# Designing a minibinder against a TlpA family reductase

The target is a TlpA family protein disulfide reductase from Saccharicrinis aurantiacus.

Target sequence: MKICFSIIFTVFFCVSMESQTIRDFSATSLDNNTVTFSSLKGEGLTVLDFWASWCKPCLKSMPYIEGIYTKYKDQGVSVVGVNTDGPRSQSKVKPIIKSLNIHYPIILDMNNNLMNDLNVLSLPTLLIVDKNNKVIYRHEGFVKGDEKRIEEELEKYL

Starting binder sequence: EDYEYYYKKIDLEEDPDNKEYIFFFFDKNGNLAEYAFYEEKTDIYEYIYMKDGEFVGSEKSKEFPKNTKEIDQ

The predicted pose of the binder on its target:
């Protein structure tokens, strides 16, 4: 999305923010395999959900993100969880994923490089990425009902 | 069986002076029925209730469910 700065006299201006394009990257999966973003992305849309084991609102949102994965996976949508736990809390990640019955792939961002590169400033943050690797939607935080807004955004671009 | 739920306990290990846990409660079929965030300093559980994989409610309570058994992860 572009934010256009246009000052037309004193009445209107348009803020255009250029959408971020994600360059391909390598990451470690929860199963300790090296994967690339190109191998994880969907044919149409990809959802990236940034979370941590200590993040209560993240853990509240993840069952809804699983619901989105289940609903849209056959419609060209991929979902990838990006875990941002550091080394001290890393051992909590797999038990939480199993207990919440999460089926979408999880990648590890232990040094927060991906979080920083994509300007993720808080948790949870959900990004929708199009087939050209452009970030077309950012959702910061989570409250009940936000999952419907996220689904509406996906539906715009299916 | 005498137990209504089976649970797993995860120690977050974030603050040695204020222990925090996540509890996951499973029904007899192994489905997640609820989970809870617990903090030692408040002695309060925040429960997140689930039904058929969906959130149906939450509450804060000092009570831990009776008739439960801890299971290994």
């Amino acid at each position: 999305m572009k934010i256009c700065f246009s000052i037309i006299f004193t009445v209107f201006f348009c803020v255009s923010m250029e959408s971020q394009t994600i360059r391909d990257f390598s990451a470690t999966s929860l199963d300790n395999n090296t994967v690339t973003f190109s191998s994880l992305k969907g044919e149409g849309l990809t959802v990236l959900d940034f979370w941590a084991s200590w993040c209560k609102p993240c853990l509240k949102s993840m069952p809804y993100i699983e619901g989105i994965y289940t609903k849209y996976k056959d419609q060209g949508v991929s979902v990838v969880g990006v875990n941002t736990d550091g080394p001290r809390s890393q051992s909590k990640v797999k038990p939480i994923i199993k207990s919440l019955n999460i089926h979408y792939p999880i990648i590890l961002d232990m040094n927060n490089n991906l979080m920083n590169d994509l300007n993720v400033l808080s948790l949870p943050t959900l990004l929708i990425v199009d087939k050209n690797n452009k970030v077309i939607y950012r959702h910061e935080g989570f409250v009940k009902g936000d999952e419907k807004r996220i689904e509406e955004e996906l539906e715009k671009y299916l | 069986e005498d137990y209504e739920y089976y649970y797993k306990k995860i120690d977050l290990e974030e603050d040695p002076d204020n222990k925090e846990y996540i509890f996951f409660f499973f029904d007899k079929n192994g489905n997640l029925a609820e989970y809870a965030f617990y903090e030692e300093k408040t002695d309060i559980y925040e429960y997140i209730y689930m039904k058929d994989g969906e959130f149906v409610g939450s509450e804060k309570s000092k009570e831990f469910p009776k008739n439960t058994k801890e299971i290994d992860q």

Every structure and outcome here is a computed prediction, with no measurement behind it.

## 1. Glu13 to Gln, Gln73 to Asn

What happens when two binder loop residues change, Glu13 to Gln and Gln73 to Asn?

Result: The pair is predicted to improve binding and is carried forward as the running best. Position 13 gives up its salt bridge to target Lys92, while position 73 still only grazes target Pro95. Binder Tyr35 gains packing against target Pro63, which may help, but neither change can be credited alone.

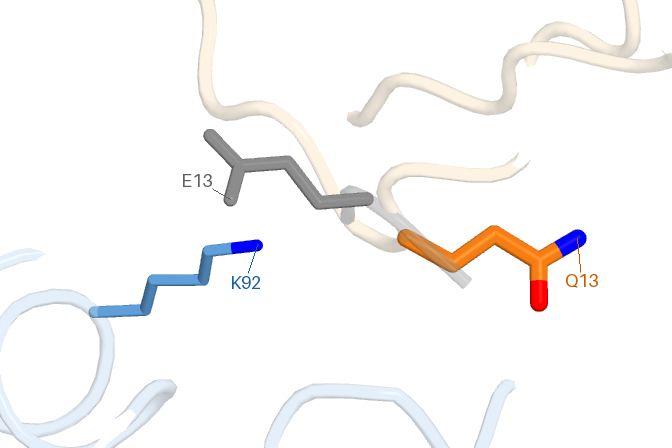
Glu13 to Gln near target Lys92, overlaid on the new pose, with the old side chain gray, the new orange and the target blue. The close-ups each come from a single predicted structure, whose polar contacts are dashed; the text follows the consensus of the predictions, so the two can differ.

## 2. Phe24 to Trp, Phe55 to Pro

How do the binder's strands take Phe24 to Trp and Phe55 to Pro?

Result: Binding is predicted to diminish sharply, and no reliable pose emerges. Phe24 had packed against target Ile96, Ser99 and Leu100, and Phe55 against target Tyr64 and Lys144. Tryptophan may crowd the first patch, or proline may disrupt its strand.

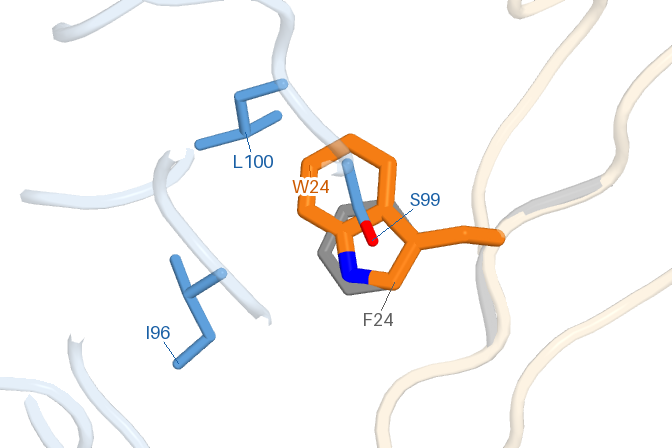
Phe24 to Trp, laid onto the earlier pose beside target Ile96, Ser99 and Leu100.

## 3. Ile22 to Trp, Leu32 to Asn

What about Ile22 to Trp in the binder's second strand, with Leu32 to Asn in a loop?

Result: This design is predicted to impair binding severely and cannot be placed with confidence. Ile22 had brushed target Leu59, and Leu32 had rested on target Leu100. Added bulk or polarity could fit poorly against these leucines.

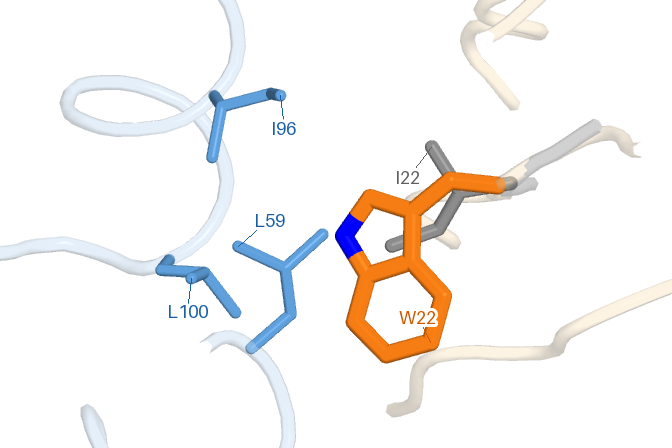
Ile22 to Trp on the earlier pose, with target Leu59, Ile96 and Leu100.

## 4. Tyr35 to Glu, Ile48 to Met

Where do two binder strand changes, Tyr35 to Glu and Ile48 to Met, lead?

Result: They are predicted to diminish binding greatly, leaving the pose uncertain. Tyr35 had hydrogen-bonded to the target's Leu59 backbone and covered its Pro63 and Leu100, while Ile48 lay against target Lys60. Glutamate probably replaces a ring poorly on that nonpolar surface, though methionine may also contribute.

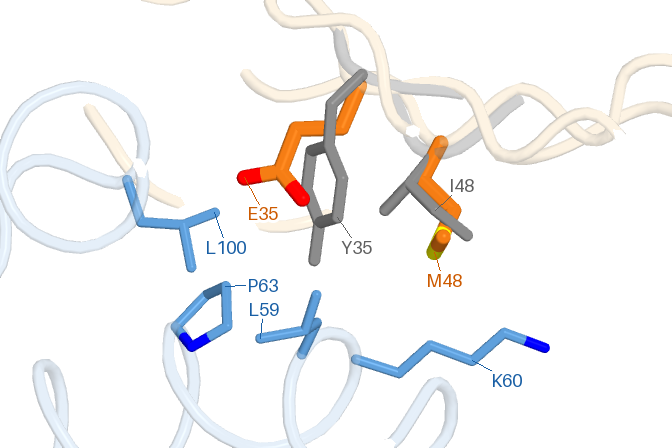
Tyr35 to Glu and Ile48 to Met on the earlier pose, with target Leu59, Lys60, Pro63 and Leu100.

## 5. Leu12 to Thr, Ile22 to Met

Does the binder gain or lose from the loop change Leu12 to Thr, plus Ile22 to Met?

Result: Binding is predicted to be much impaired. Met22 packs against target Leu59 more fully than Ile22 did, while Thr12 loses leucine's faint contact with it. These small shifts do not explain so large a drop.

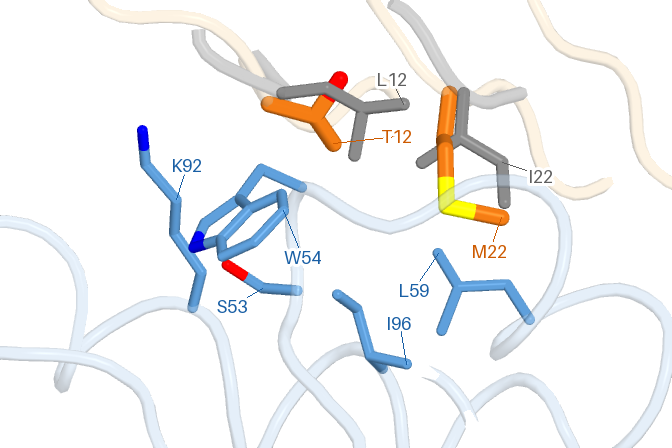
Leu12 to Thr and Ile22 to Met near target Trp54, Leu59 and Lys92.

## 6. Leu12 to Asn, Ile48 to Ser

What if two binder side chains turn polar, Leu12 to Asn and Ile48 to Ser?

Result: Together they are predicted to diminish binding steeply. Asn12 hydrogen-bonds to target Ser53 and Lys92 and packs against Trp54, all of which leucine only skimmed. However, Ser48 scarcely reaches target Lys60, and binder Phe37 and Tyr35 each lose some packing. New hydrogen bonds may not repay lost nonpolar contact.

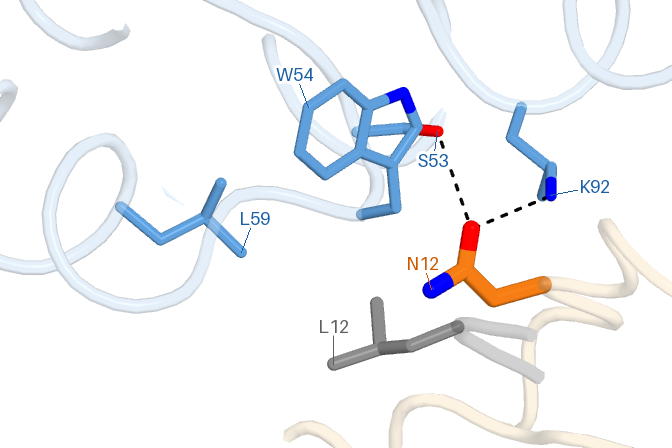
Leu12 to Asn among target Ser53, Trp54, Leu59 and Lys92.

## 7. Lys8 to Arg, Phe55 to Trp

How does the binder fare with larger strand residues, Lys8 to Arg and Phe55 to Trp?

Result: Predicted binding is essentially unchanged, so the running best stays. Arg8 hydrogen-bonds to target Ser99 but remains near the target's like-charged Lys98. Trp55 extends its packing to target Lys60 and Phe142, while binder Phe24 loses target Ile96. Gains and losses may cancel.

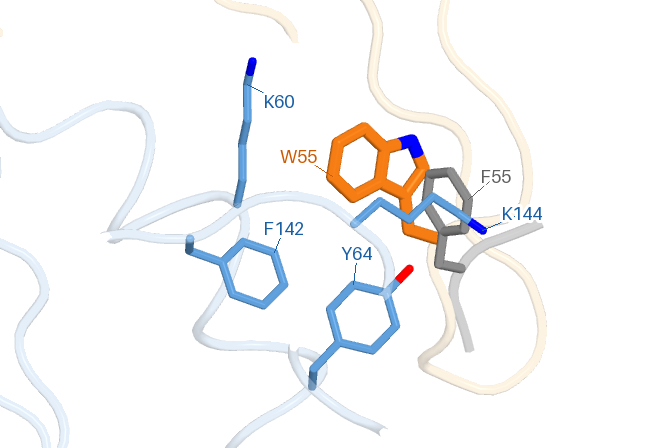
Phe55 to Trp with target Lys60, Tyr64, Phe142 and Lys144.

## 8. Gln13 to Asp, Glu59 to Val

What follows from Gln13 to Asp, with Glu59 to Val in the binder's fifth strand?

Result: The changes are predicted to impair binding heavily. Position 13 still just grazes target Lys92, and binder position 59 has no lasting target contact in either form, so the contacts offer no explanation.

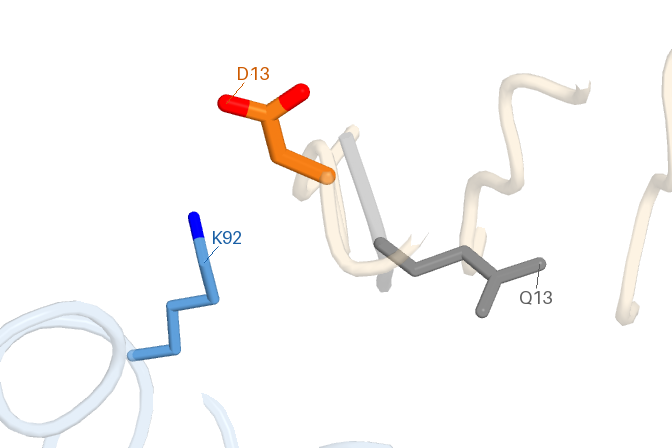
Gln13 to Asp beside target Lys92.

## 9. Lys8 to Arg, Phe26 to Lys

Suppose Lys8 to Arg accompanies Phe26 to Lys in the binder's second strand: what then?

Result: This combination is predicted to diminish binding. Lys26 keeps the packing against target Ser99 and adds hydrogen bonds to the target's Asn101 and its Lys98 and Ser99 backbone. Arg8 leaves target Lys98, and binder Phe24 loses target Ile96. The new bonds may not cover the cost of partly burying a charge.

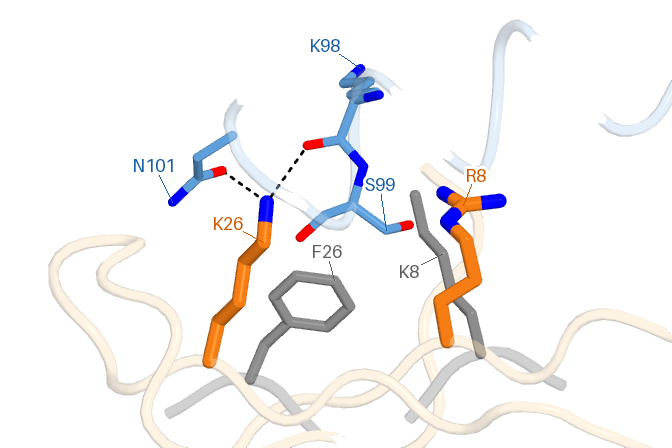
Phe26 to Lys and Lys8 to Arg with target Lys98, Ser99 and Asn101.

## 10. Asp11 to His, Phe37 to Tyr

What do Asp11 to His and Phe37 to Tyr do in the binder's first and third strands?

Result: They are predicted to impair binding greatly. Position 11 keeps its backbone hydrogen bond to target Lys92. Phe37 had packed against target Lys56, Leu59 and Lys60, but tyrosine retains only Lys56, suggesting that its hydroxyl is hard to accommodate.

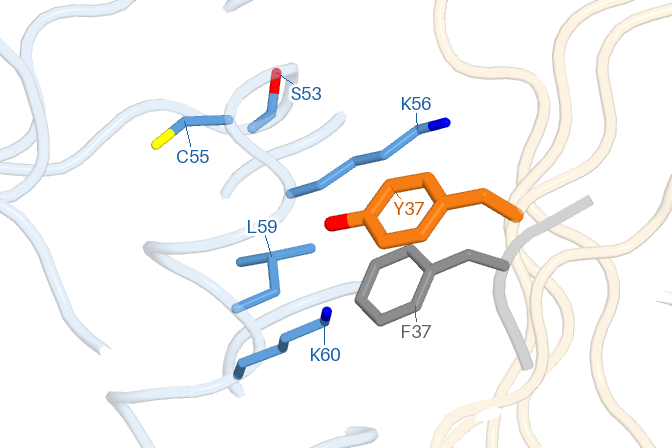
Phe37 to Tyr near target Lys56, Leu59 and Lys60.

## 11. Leu12 to Gln, Phe37 to Tyr

And if the binder combines Phe37 to Tyr with Leu12 to Gln?

Result: Again, binding is predicted to diminish sharply. Gln12 gains a backbone hydrogen bond to target Lys92, but Tyr37 sheds the same packing as before, and binder Leu32 and Tyr35 leave target Leu100. The repetition points toward Tyr37 without isolating it.

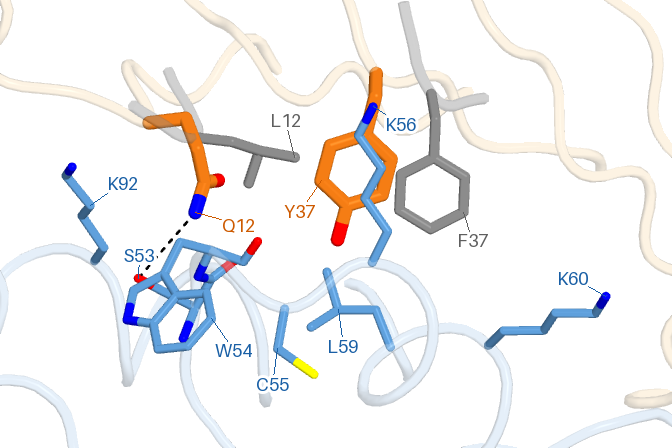
Phe37 to Tyr and Leu12 to Gln with target Lys56, Leu59, Lys60 and Lys92.

## 12. Asp11 to Val, Glu59 to Val

How does replacing two acidic binder strand residues, Asp11 to Val and Glu59 to Val, turn out?

Result: It is predicted to impair binding severely. The backbone bond from position 11 to target Lys92 survives, and binder Leu12 even gains packing against target Leu59. Contacts leave the drop unexplained, although design 8 shares Val59, making it a suspect.

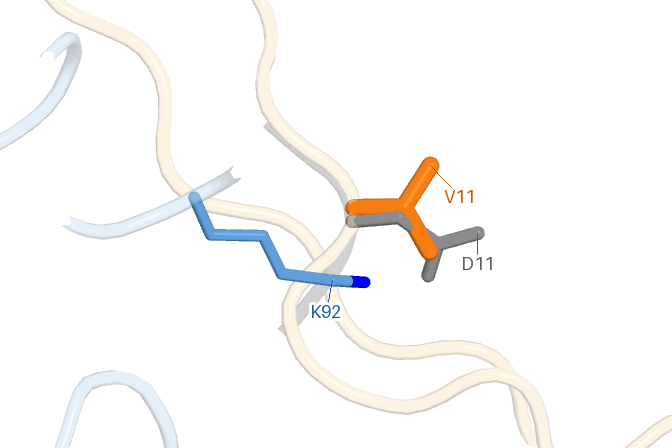
Asp11 to Val beside target Lys92.

## 13. Leu12 to Met, Leu32 to Asn

What comes of Leu12 to Met and Leu32 to Asn in the binder's loops?

Result: Binding is predicted to be greatly diminished. Met12 gains packing against target Trp54 and Lys56. Asn32 trades contact with target Leu100 for a hydrogen bond to the target's Ser99 backbone, and binder Phe24 loses target Ile96. Uncovering this nonpolar patch may outweigh the gains.

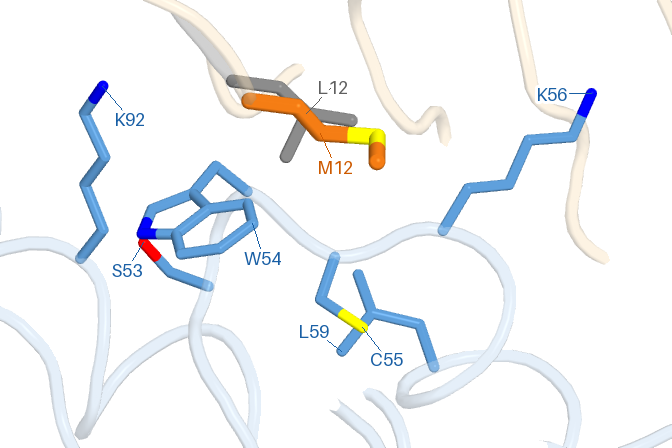
Leu12 to Met near target Trp54, Lys56 and Leu59.

## 14. Glu46 to Asp, Phe55 to Glu

What is the effect of Glu46 to Asp and Phe55 to Glu in the binder's fourth and fifth strands?

Result: The pair is predicted to boost binding, and both changes join the running best. Asp46 keeps the salt bridge to target Lys60 but drops the one to Lys56. Glu55 gives up target Lys144, yet still packs against target Tyr64 and now hydrogen-bonds to it. A carboxylate plausibly suits that tyrosine's polar tip.

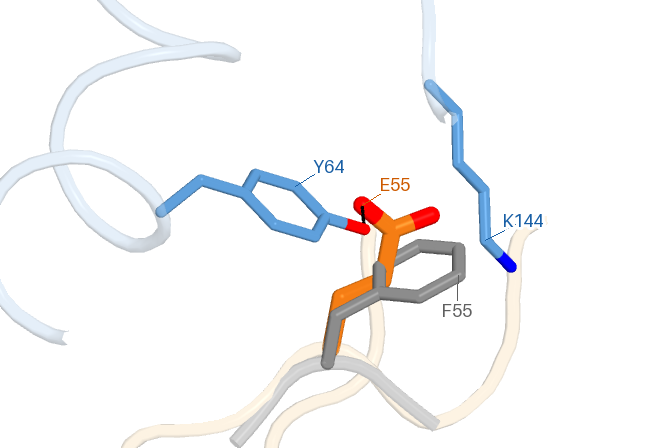
Phe55 to Glu with target Tyr64 and Lys144.

## 15. Asp46 to Glu, Thr68 to Val

Does reverting Asp46 to Glu matter, alongside Thr68 to Val in the binder's sixth strand?

Result: Predicted binding holds about level, and neither change is kept. Glu46 regains the salt bridge to target Lys56, while binder Tyr35 loses its hydrogen bond and Ile48 its packing. Position 68 makes no stable target contact. This suggests that Glu55 mattered more than Asp46 in design 14.

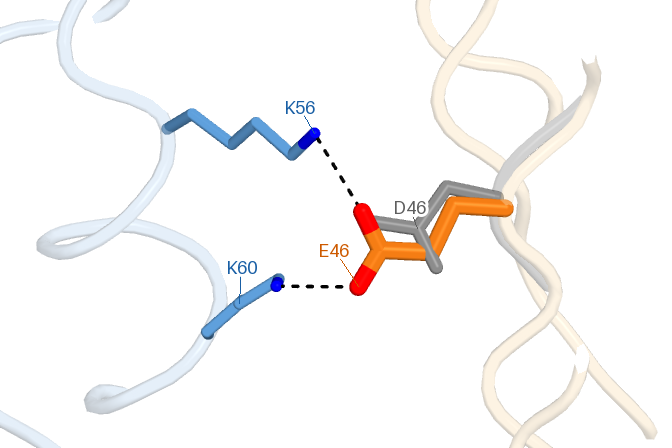
Asp46 to Glu with target Lys56 and Lys60.

## 16. Tyr35 to Gln, Phe37 to Met

How does the binder's third strand respond to Tyr35 to Gln and Phe37 to Met?

Result: The design is predicted to impair binding drastically and yields no trustworthy pose. The two rings had spanned target Lys56, Leu59, Lys60 and Leu100. Flexible side chains probably cannot reproduce that broad, rigid surface.

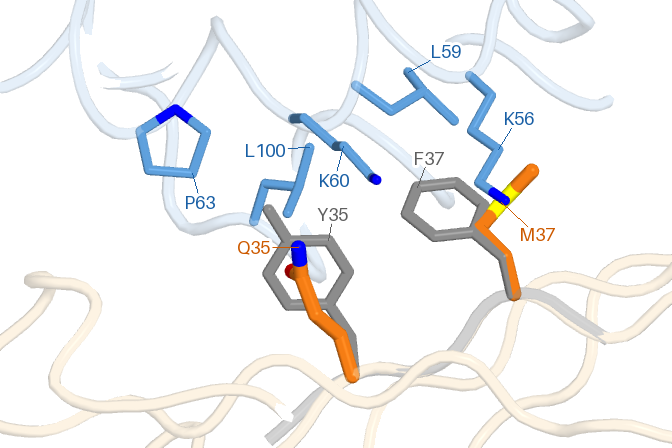
Tyr35 to Gln and Phe37 to Met on the earlier pose, with target Lys56, Leu59, Lys60 and Leu100.

## 17. Lys8 to His, Ile10 to Val

What about Lys8 to His and Ile10 to Val, both in the binder's first strand?

Result: These are predicted to diminish binding strongly. His8 hydrogen-bonds to target Ser99, but the shorter Val10 loses target Pro95 while keeping Lys92 and Ile96. Farther away, binder Asp46 and Glu55 lose their bonds to target Lys60 and Tyr64, so the whole binder may have shifted.

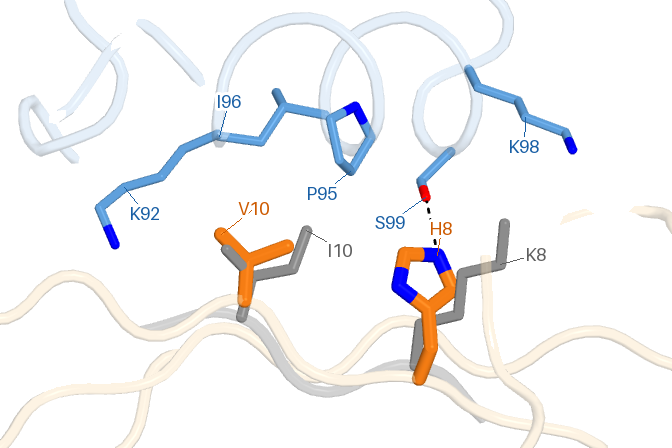
Ile10 to Val and Lys8 to His near target Lys92, Pro95, Ile96 and Ser99.

## 18. Phe24 to Tyr, Ile48 to Val

What happens when the binder adds a hydroxyl, Phe24 to Tyr, and trims a carbon, Ile48 to Val?

Result: Binding is predicted to be severely impaired, with no dependable pose. Phe24 had sat against target Ile96, Ser99 and Leu100, where a hydroxyl might be buried unpaired. Valine could also weaken the packing Ile48 made against target Lys60.

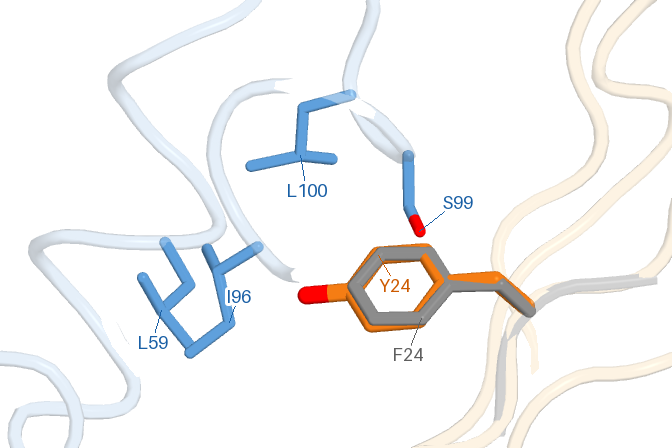
Phe24 to Tyr on the earlier pose, with target Leu59, Ile96, Ser99 and Leu100.

## 19. Gln13 to Ile, Phe24 to Tyr

How does the binder do when Phe24 to Tyr comes with Gln13 to Ile instead?

Result: This too is predicted to diminish binding greatly, and the pose is unresolved. Gln13 had only brushed target Lys92, so the shared Tyr24, facing a largely nonpolar target patch, is the likelier cause.

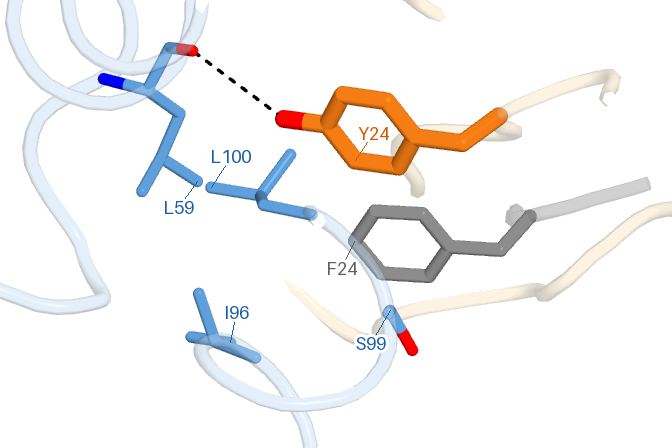
Phe24 to Tyr with target Leu59, Ile96, Ser99 and Leu100.

## What this target wants from a binder

The overall best is design 14, carrying Glu13 to Gln, Glu46 to Asp, Phe55 to Glu and Gln73 to Asn. Together these are predicted to improve binding greatly over the start, with a confidently modelled interface.

Final binder sequence: EDYEYYYKKIDLQEDPDNKEYIFFFFDKNGNLAEYAFYEEKTDIYDYIYMKDGEEVGSEKSKEFPKNTKEIDN

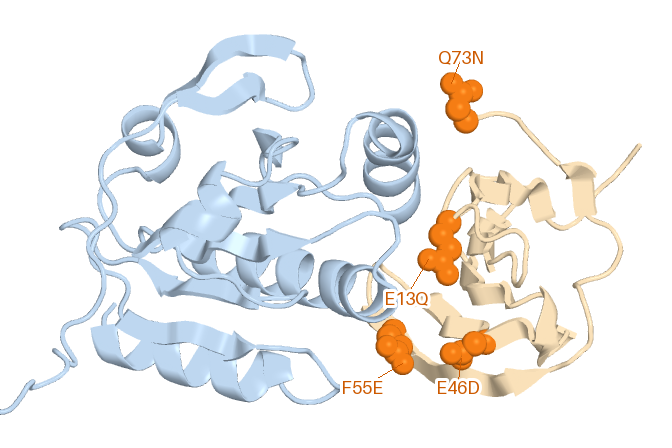
The final complex, with the target pale blue, the binder pale orange and side chains that differ from the start as orange spheres.

The predictions favor a nonpolar binder sheet laid against the target's helices. Binder Ile10, Phe24, Phe26 and the loop residue Leu32 cover the target's Pro95, Ile96, Ser99 and Leu100. Binder Tyr35, Phe37, Ile48 and Met50 cover the target's Lys56, Leu59, Lys60 and Pro63. Phenylalanine appears preferred at binder positions 24 and 37, tyrosine at 35 for its ring and hydrogen bond, and full-sized aliphatic side chains at 10, 32 and 48. Beside this core, the predictions favor either acidic residue at 46, facing target Lys60, and glutamate at 55, facing target Tyr64.

Because changes came in pairs, these preferences remain inferences. The predictions argue against adding hydroxyls to binder Phe24 or Phe37, shrinking the core residues or making them polar, and replacing binder Leu12 or Glu59 merely because they show little contact. Above all, they favor preserving nonpolar packing over trading it for extra hydrogen bonds.